# Fitting a nanobody to the helices and loops of a glycosidase

A protein surface that mixes nonpolar side chains, charges and exposed backbone makes competing demands on a binder. Burying the nonpolar groups is favorable, but every polar group buried with them loses its water and needs a new partner. A site of this kind lies on our target, a bifunctional beta-D-glucosidase/beta-D-fucosidase from Actinomycetes, whose sequence here may represent a single domain.

Target sequence: MLAAATQRAGSDRYFAGNVIPFAAQDQFQEAQTLAHLAAKAAIKSRRADLPVGLSIAIADEVALPGGEARRDAKRAAAYDHWLRLAVADDFIGVQNYERIVHGPDGEVIPEGEVSGMGTVIEPGSLAGAVRYAFETAGVPVLVSEHGLQSDDDTQRAAFIPAALDALAAERAAGVPVLGYCHWTLMDNFEWIFGYGPKPGLFSVERATFERTAKPSAGVYAEYVRRA

Starting nanobody (VHH): QVQLVESGGGLVQAGGTLKLSCAASGSISSLNTMAWYRQAPGKQRELVASILSDGSEIYADSVKGRFTISKDNAENTLYLRMNSLKPEDTAVYYCKAFRMSGFTIRHYWGQGTQVTVSS

Predicted starting complex, target first:
Amino acid sequence: MLAAATQRAGSDRYFAGNVIPFAAQDQFQEAQTLAHLAAKAAIKSRRADLPVGLSIAIADEVALPGGEARRDAKRAAAYDHWLRLAVADDFIGVQNYERIVHGPDGEVIPEGEVSGMGTVIEPGSLAGAVRYAFETAGVPVLVSEHGLQSDDDTQRAAFIPAALDALAAERAAGVPVLGYCHWTLMDNFEWIFGYGPKPGLFSVERATFERTAKPSAGVYAEYVRRA
Amino acid sequence: QVQLVESGGGLVQAGGTLKLSCAASGSISSLNTMAWYRQAPGKQRELVASILSDGSEIYADSVKGRFTISKDNAENTLYLRMNSLKPEDTAVYYCKAFRMSGFTIRHYWGQGTQVTVSS
């Protein structure tokens, strides 16, 4: 359920940030394109050497035999305008949380461990989304958001190493990756999902604001030290 | 720094072949990526093919199997051989490179060369 993610920047001006009326999607796309170009020009006029890039939510779109046209149509509708706009940027930001599998008769839900948002946990989805963004835009990639929502932190603790190892393999193969920003440090308000999702490396007691590291915080810290 | 100049464009009939060249003013062996982009009238600029510093090649699906990217480090030149050309390949073709060191990114663009494929 990442259908709203490519529209987030436009939605942030009207709603809780991730819901856009279907009839207004072209208008939001045009307005956001103009806003990005204007913001980049303003930044570059003051700091010509400062890297500027747009960031998009992008699922790892995978096709089984016969699903290729569906995958390609999804990419064209959701991502390709933004990835082509990013050709003129210094980098493309990638926000990834899931893989979508396209079969000949529609989306396929693979077997596997399920996250707290009801999606199958696919650590390889980050590397796949990064590869597609680079193959389409041809500019360096910044992972601007990536993580796992789960009440069971053992899932996150296993997920982080698997996802980062797959990303490192893409980097070793020559994909230019600038960096990685994990979503997120602390359990927080997740827009239309409220406080129910638990994406944090730390839990937060809402009555006292006391923070407690989850085991996955240590796992992530080990990866940071190794980098 | 690095200046990029394209040549080899022109008018060709559908099914024909062209070879584009991109001459660099400096060494190309240290660049992270060299690539060809294209822009048709009224369309966004799009990646056509890319060659990484380790020699791996990436192609847009629309040109895969028809186009070949290559470079010659001794001549400081990037090439694009375009076979089985279609009217949809009509565009200005741009040579592009970048160098990345940490968060420092330097982009180099050519001026472009026109390719026109007649039906």
């Amino acid at each position: 359920m990442l259908a709203a993610a490519t529209q987030r920047a436009g939605s942030d001006r009207y709603f809780a940030g991730n819901v856009i009326p279907f009839a207004a999607q072209d208008q939001f796309q045009e307005a956001q394109t103009l806003a990005h170009l204007a913001a980049k020009a303003a930044i570059k006029s003051r700091r010509a050497d400062l890297p500027v890039g747009l960031s998009i939510a992008i699922a790892d779109e995978v096709a089984l035999p016969g699903g290729e046209a569906r995958r390609d149509a999804k990419r064209a509708a959701a991502y390709d305008h933004w990835l082509r706009l990013a050709v003129a940027d210094d980098f493309i930001g990638v926000q990834n949380y899931e893989r979508i599998v396209h079969g000949p008769d529609g989306e396929v839900i693979p077997e596997g461990e399920v996250s707290g948002m009801g999606t199958v946990i696919e650590p390889g989805s980050l590397a796949g989304a990064v590869r597609y963004a680079f193959e389409t835009a041809g500019v360096p990639v910044l992972v601007s958001e990536h993580g796992l929502q789960s009440d069971d932190d053992t899932q996150r603790a296993a997920f982080i190493p698997a996802a980062l190892d797959a990303l490192a393999a893409e980097r070793a193969a020559g994909v230019p990756v600038l960096g990685y920003c994990h979503w997120t440090l602390m359990d927080n308000f997740e827009w239309i999902f409220g406080y129910g999702p638990k994406p944090g490396l730390f839990s937060v007691e809402r009555a006292t604001f006391e923070r407690t590291a989850k085991p996955s915080a240590g796992v992530y810290a080990e990866y940071v030290r190794r980098a | 720094q690095v200046q990029l100049v394209e040549s080899g464009g022109g008018l060709v009939q559908a099914g024909g072949t062209l070879k584009l060249s991109c001459a660099a003013s400096g060494s190309i062996s240290s660049l992270n990526t060299m690539a060809w982009y294209r822009q048709a009238p009224g369309k966004q600029r799009e990646l056509v093919a890319s060659i990484l510093s380790d020699g791996s090649e990436i192609y847009a699906d629309s040109v895969k199997g028809r186009f070949t990217i290559s470079k010659d480090n001794a001549e400081n030149t990037l090439y694009l051989r375009m076979n089985s050309l279609k009217p949809e390949d009509t565009a200005v073709y741009y040579c592009k490179a970048f160098r990345m060191s940490g968060f420092t990114i330097r982009h180099y663009w050519g001026q472009g060369t026109q390719v026109t494929v007649s039906s």

All structures and outcomes described here are computed predictions, and none has been tested in the laboratory. Numbering runs sequentially along each chain and follows no antibody scheme.

In the starting model, the nanobody's framework meets the target around Arg84 and Val87. Its second complementarity-determining loop, CDR2, lies by target Phe134 and Glu135, while CDR3 covers target Asp90, Pro140, Pro176 and Leu178. Each step makes two mutations in the template, the best nanobody so far, and is compared with it.

## The loops facing Phe134 and Pro140

Step 1 combines Leu52→Phe in CDR2 with Phe98→Ser in CDR3. Leu52 rests against target Phe134 and Gly174, and Phe98 against target Val139, Pro140 and Pro176. The variant is predicted to bind far more weakly, and no reliable complex emerges. Serine probably leaves the prolines uncovered, although the larger residue at 52 may also interfere.

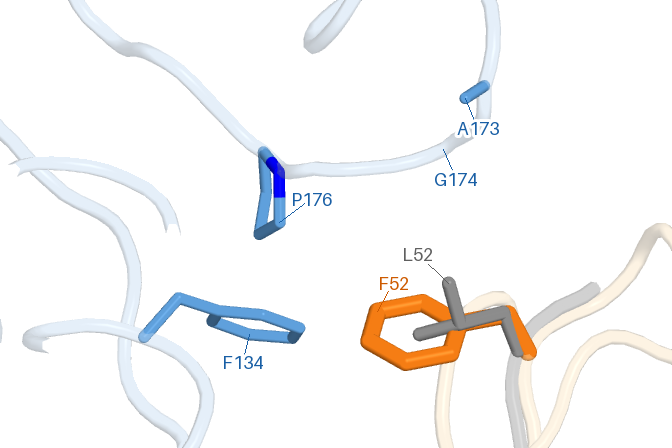
Leu52→Phe laid onto the template's pose near target Phe134, Gly174 and Pro176, with the old side chain gray, the new one orange and target residues blue. Dashes in these pictures mark polar contacts in a single prediction; the text counts only contacts that most of the models share.

Step 2 makes Phe103→Val and Ile105→Tyr, both in CDR3. Phe103 only grazes target Pro51, Leu142 and Leu178, whereas Ile105 sits against target Asp90, Pro140 and Leu178. The pair is expected to reduce affinity sharply. The variant's position on the target is uncertain, but a plausible cause is that tyrosine's long, rigid ring cannot fit where isoleucine does.

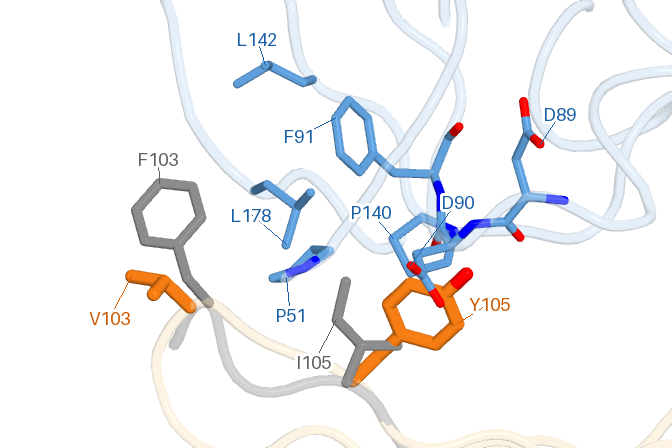
Ile105→Tyr and Phe103→Val laid onto the template's pose near target Pro51, Asp90, Pro140 and Leu178.

In step 3, Thr33→Asn changes a CDR1 residue that brushes target Phe134, and Thr104→Ile changes a CDR3 residue with no stable target contact. This variant is a better predicted binder and becomes the template. Asn33 lightly touches target Phe134 and Gly138, while Ile104 still has no steady partner. Such small differences do not explain the gain.

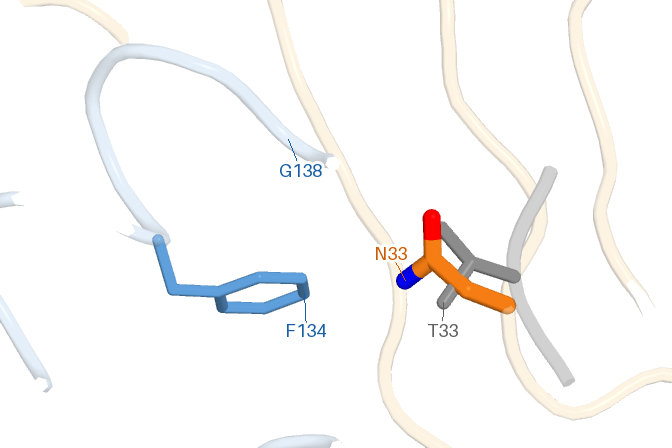
Thr33→Asn beside target Phe134 and Gly138.

Step 4 alters CDR2 with Asp54→Leu and Ile58→Lys. Asp54 contacts target Ala173, and Ile58 lies against target Phe134 and Glu135. The mutations are predicted to impair binding. Lys58 forms a salt bridge with Glu135 but gives up Phe134, and Leu54 only skims target Ala172 and Gly174. Contact with target Val139 also passes from binder Phe98 to His107. An ion pair competing with water may be poor compensation for lost nonpolar packing.

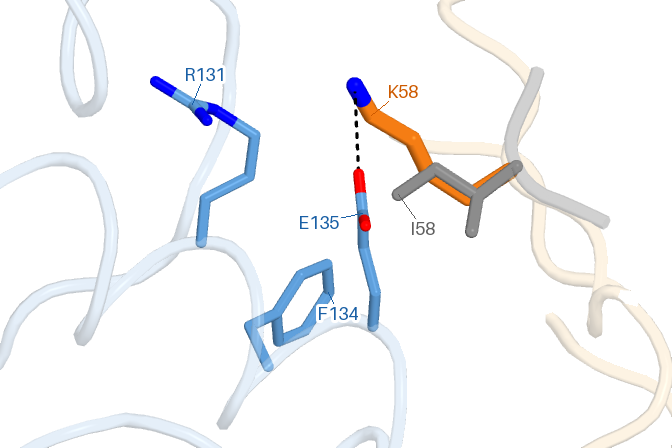
Ile58→Lys with target Arg131, Phe134 and Glu135.

Step 5 pairs Ser53→Gly with Phe98→Trp. Ser53, in CDR2, just reaches target Gly174, while Phe98 in this template touches target Phe134, Val139, Pro140 and Pro176. The result is a much poorer predicted binder, without a dependable pose. Tryptophan retains aromatic character but may be too broad for this space, and glycine may loosen CDR2.

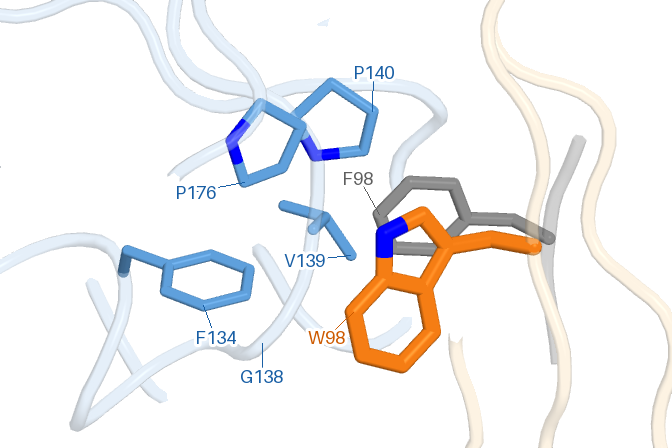
Phe98→Trp laid onto the template's pose among target Phe134, Val139, Pro140 and Pro176.

## CDR3 and its neighbors around Pro176 and Leu178

Step 6 introduces Ser101→Glu and Phe103→Ile in CDR3. Ser101 has no lasting target contact, and Phe103 lightly touches target Pro51 and Leu178. Together the mutations are expected to enhance affinity, and both enter the template. Glu101 finds no steady partner, and Ile103 merely grazes Pro51. Binder Ile104, however, now meets target Asp49, while Phe98 leaves target Val139. The benefit may come indirectly from a resettling of the loop.

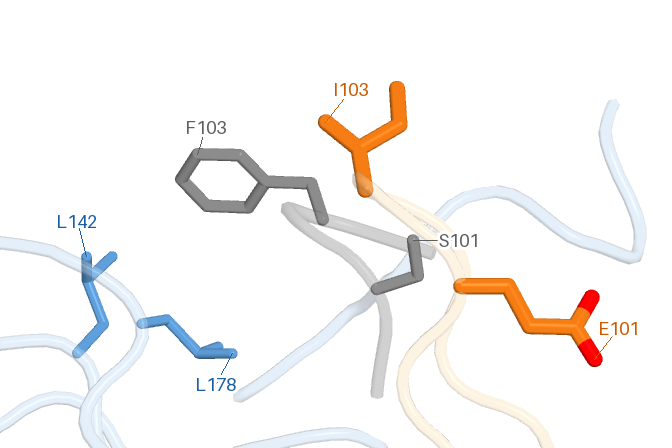
Phe103→Ile and Ser101→Glu with target Leu142 and Leu178.

Step 7 makes Ile58→Glu and Met100→Asp. Ile58 covers target Phe134 and Glu135, and Met100, in CDR3, covers target Pro140, Pro176 and Leu178. Predicted binding is far weaker, with no credible docked arrangement. Either mutation could be responsible: Glu58 would bring a like charge toward Glu135, and Asp100 would have to shed water against a nonpolar patch.

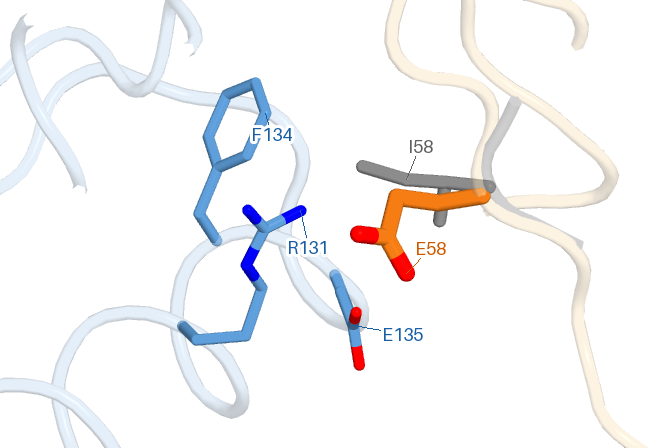
Ile58→Glu laid onto the template's pose near target Arg131, Phe134 and Glu135.

Step 8 joins Asp54→Leu to Phe98→Tyr. Asp54 touches target Ala173, and Phe98 rests on target Pro140 and Pro176. The combination is predicted to impair binding severely and yields no reliable pose. Tyrosine adds only a hydroxyl, but that group needs room and a hydrogen-bond partner. Leu54 also appears in the weaker variant of step 4, so it may share the cost.

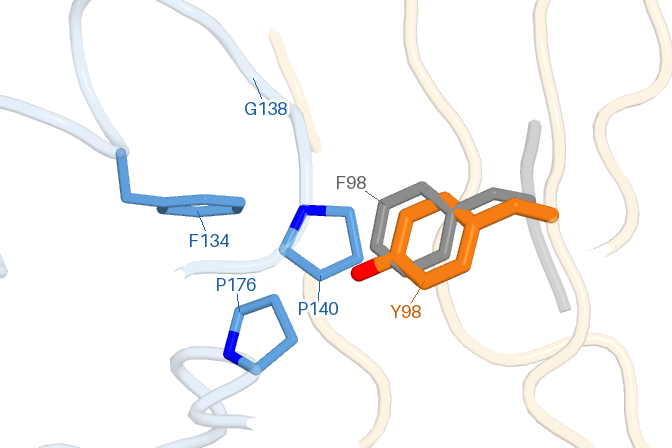
Phe98→Tyr with target Phe134, Gly138, Pro140 and Pro176.

In step 9, Asn33→Val accompanies Phe98→Trp. Asn33 makes glancing contact with target Phe134, and Phe98 lies on the two prolines. Affinity is expected to fall steeply, and the complex cannot be modelled with confidence. Tryptophan at 98 has now given this result with different companion mutations, which suggests that the larger ring is the problem.

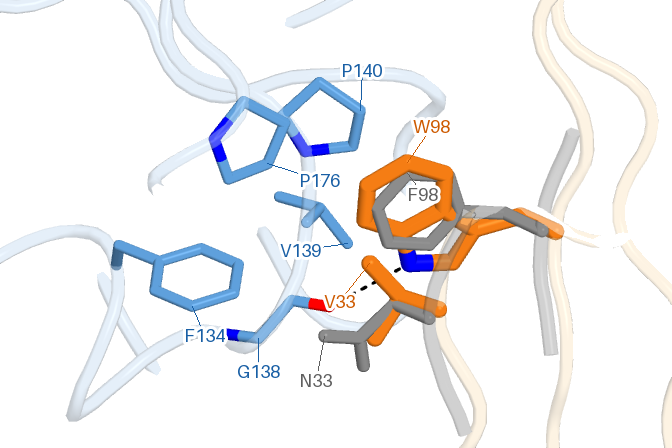
Phe98→Trp and Asn33→Val with target Phe134, Gly138, Pro140 and Pro176.

Step 10 makes Ser53→Trp and Ile105→Trp. Ser53 brushes target Ala173 and Gly174, while Ile105 contacts target Asp90, Pro140 and Leu178. The variant is predicted to bind much more weakly and has no well-defined pose. Crowding is plausible at both positions, and at 105 it would agree with the tyrosine result of step 2.

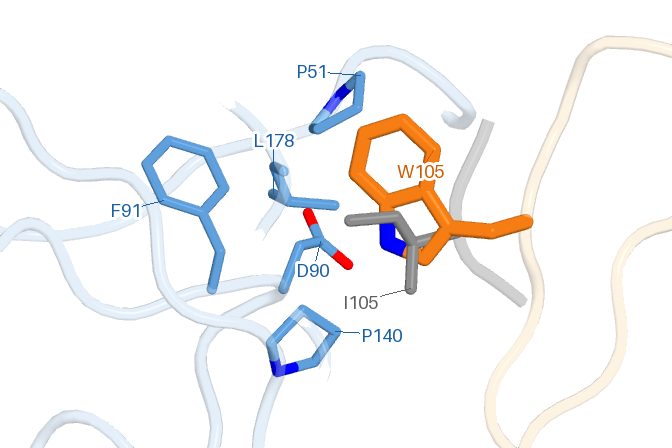
Ile105→Trp laid onto the template's pose near target Asp90, Phe91, Pro140 and Leu178.

Step 11 combines Ser53→Phe with Met100→Trp, replacing the serine near target Ala173 and Gly174 and the methionine on target Pro140, Pro176 and Leu178. This is a far poorer predicted binder, and its pose shifts. Phe53 makes a backbone-to-backbone hydrogen bond with Ala173. Trp100 bonds to the backbone of target Arg171 and lies against that residue, Gly174, Val175 and Pro176, abandoning Pro140 and Leu178.

The framework moves too. Despite picking up other contacts, binder Tyr37 loses target Val87 and its hydrogen bond to Ala137, and binder Gln44 loses its packing on target Arg84. The bulky rings seem to gain local contacts at the expense of the overall fit.

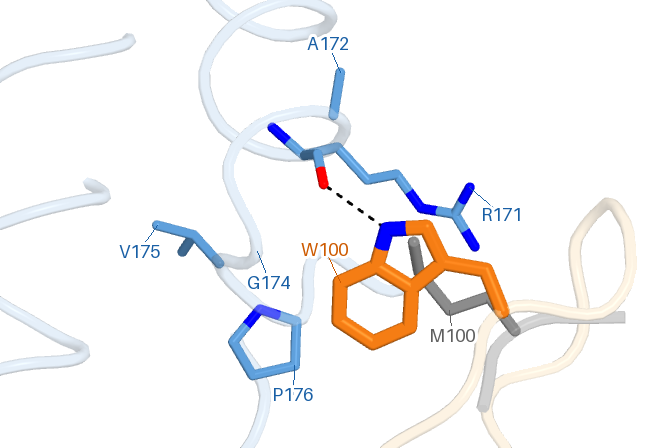
Met100→Trp near target Arg171, Gly174, Val175 and Pro176, with the template laid onto the new pose.

Step 12 consists of Ile104→Thr and Ile105→Lys. Ile104 touches target Asp49, and Ile105 contacts target Asp90, Pro140 and Leu178. A large reduction in affinity is expected, and no trustworthy pose is found. Although Asp90 could in principle pair with lysine, the other neighbors are nonpolar and probably disfavor a charge. Restoring Thr104 may add to the loss.

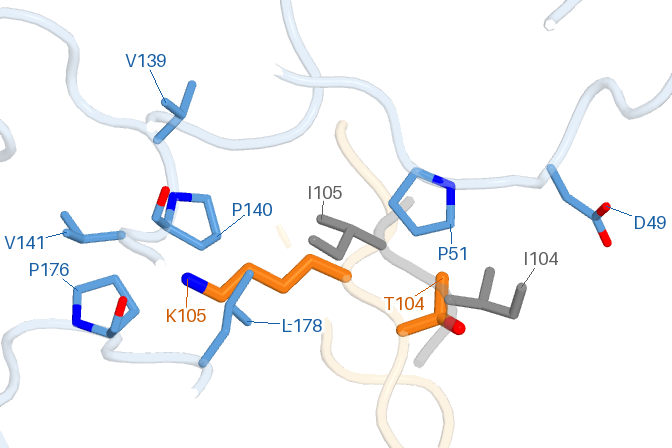
Ile105→Lys and Ile104→Thr laid onto the template's pose near target Asp49, Pro51, Pro140 and Leu178.

Step 13 makes Ile58→Ser and Phe98→Lys, replacing side chains that cover target Phe134 and Glu135, and target Pro140 and Pro176, respectively. The pair is predicted to impair binding greatly, leaving the pose unresolved. Serine is probably too small to cover Phe134, and lysine lacks the flat face that packs well on proline rings.

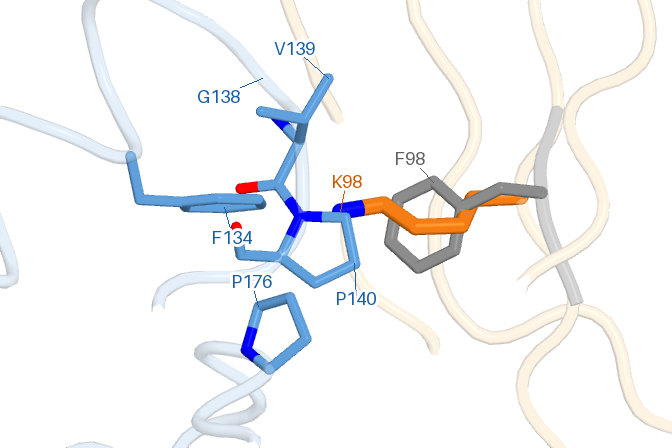
Phe98→Lys laid onto the template's pose among target Phe134, Val139, Pro140 and Pro176.

## The binder's contacts near Gly174

Step 14 pairs Asn32→Asp in CDR1 with Leu52→Ser. Asn32 has no stable target contact, and Leu52 rests on target Phe134. Predicted affinity is essentially unchanged, so the template is retained. Asp32 likewise has no steady partner, and Ser52 just touches target Gly174.

Elsewhere, binder Tyr37 and Leu47 gain packing on target Ala137 and Gly138, respectively, and Gln44 bonds to the backbone of target His81. Binder Asp61 moves away from the like charge of target Asp72, while Asp54 loses target Ala173 and Met100 loses target Leu178. These changes may roughly cancel, and a large nonpolar residue at 52 appears dispensable.

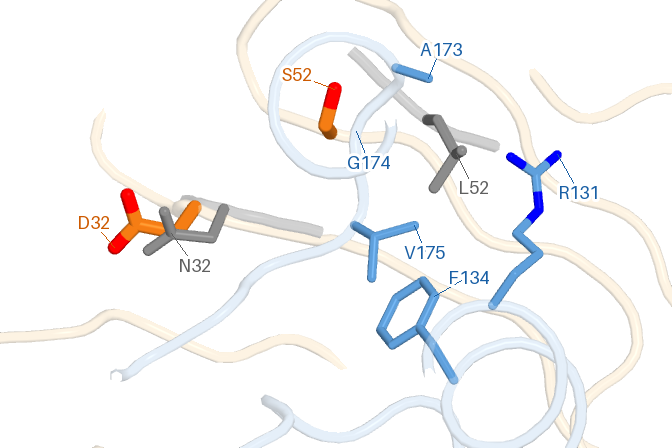
Leu52→Ser and Asn32→Asp with target Arg131, Phe134, Ala173 and Gly174.

Step 15 combines Leu52→Asn with Met100→Ile. Leu52 contacts target Phe134, and Met100 spans target Pro140, Pro176 and Leu178. The variant is predicted to bind more tightly and becomes the template. Asn52 hydrogen-bonds to the backbone of target Gly174, while Ile100 keeps Pro140 and Leu178. Binder Gln44 gains hydrogen bonds to the backbone and side chain of target His81. As in step 14, binder Asp54 leaves Ala173 and Asp61 moves away from Asp72.

Asparagine's amide may satisfy a backbone group that serine does not engage, and isoleucine may preserve nonpolar cover with less flexibility than methionine. Their separate contributions are unknown.

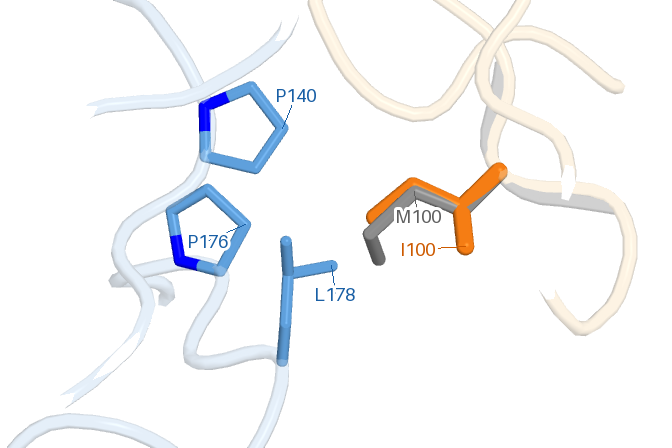
Met100→Ile against target Pro140, Pro176 and Leu178.

## CDR3 between Asp90 and the prolines

Step 16 makes Phe98→Met and His107→Asn. Phe98 covers target Pro140 and Pro176, while His107 lies against target Asp90 and hydrogen-bonds to its backbone. These mutations are expected to reduce affinity greatly. Met98 reaches only Pro140, and Asn107 bonds to the Asp90 side chain in place of histidine's contacts. Binder Asn52 gains packing on target Gly174, but Gln44 loses its bond to the target His81 side chain. Hydrophobicity alone may be insufficient at 98, though the loss of His107 could matter as well.

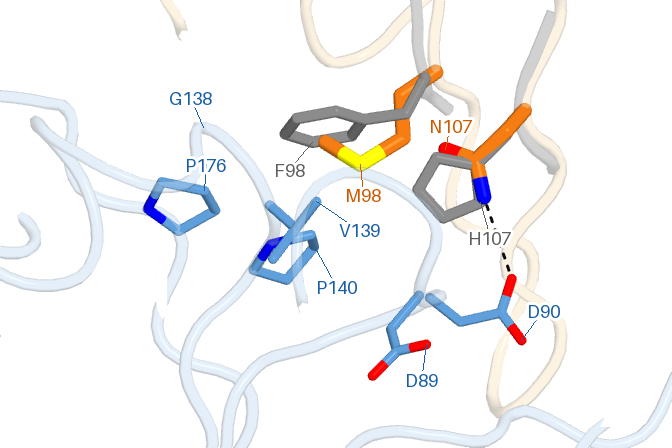
Phe98→Met and His107→Asn with target Asp90, Val139, Pro140 and Pro176.

Step 17 combines Phe98→Tyr with Ile105→Val. Phe98 lies on both prolines, and Ile105 in this template nestles among target Pro51, Asp90, Phe91, Pro140 and Leu178. The variant is a poorer predicted binder. Each new side chain retains only Pro140, suggesting that even an added hydroxyl or a missing methyl group can disturb this close fit.

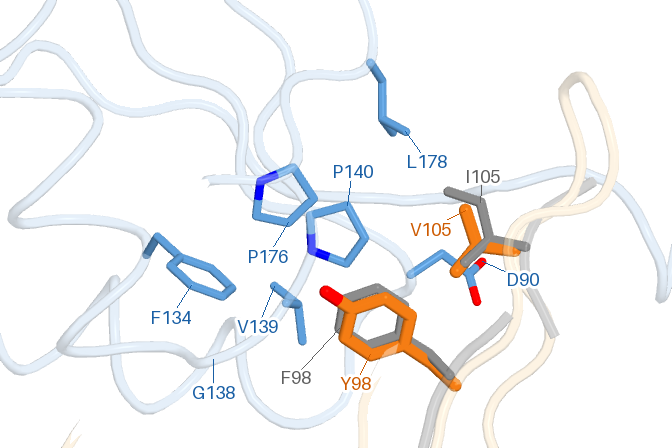
Ile105→Val and Phe98→Tyr with target Asp90, Pro140, Pro176 and Leu178.

## The interface as a whole

The best design is the template from step 15, carrying Thr33→Asn, Leu52→Asn, Met100→Ile, Ser101→Glu, Phe103→Ile and Thr104→Ile. It is predicted to bind far more tightly than the starting nanobody, and its interface is modelled with confidence.

Final nanobody: QVQLVESGGGLVQAGGTLKLSCAASGSISSLNNMAWYRQAPGKQRELVASINSDGSEIYADSVKGRFTISKDNAENTLYLRMNSLKPEDTAVYYCKAFRIEGIIIRHYWGQGTQVTVSS

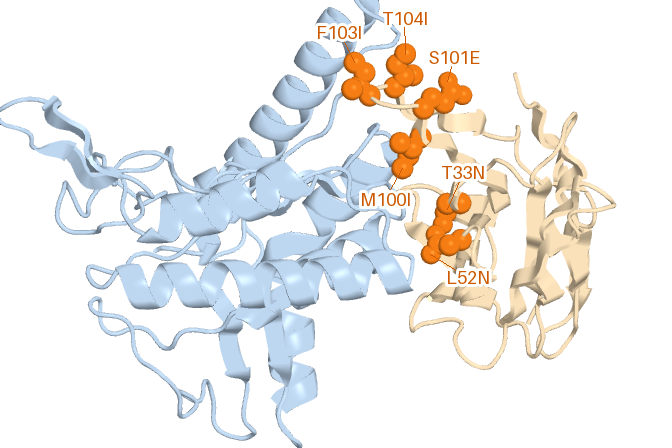
The final complex, with the target pale blue, the binder pale orange and side chains that differ from the start as orange spheres.

Because mutations come in pairs, the preferences of individual positions remain inferences. The predictions favor closely fitted nonpolar side chains over target Pro140, Pro176 and Leu178: phenylalanine at binder position 98, isoleucine at 105, and a medium-sized residue such as isoleucine at 100. They also favor keeping binder Ile58 against target Phe134 and Glu135. Every variant that replaces Phe98, Ile105 or Ile58 is a poorer predicted binder.

Around this patch, the models favor polar partners for the target's backbone, with binder Asn52 at Gly174, His107 at Asp90, and Tyr37 at Ala137 and Gly138. The unmutated framework completes the modelled interface: binder Tyr37, Arg45 and Trp109 cover target Val87, Gln44 bonds to target His81, and Glu46 pairs with target Arg84.

The predictions argue against charges at binder positions 58, 98, 100 and 105, and against bulky rings at 53, 100 and 105. They leave more freedom at the lightly engaged positions 33, 101, 103 and 104, where mutations accompany predicted gains while the central packing stays in place.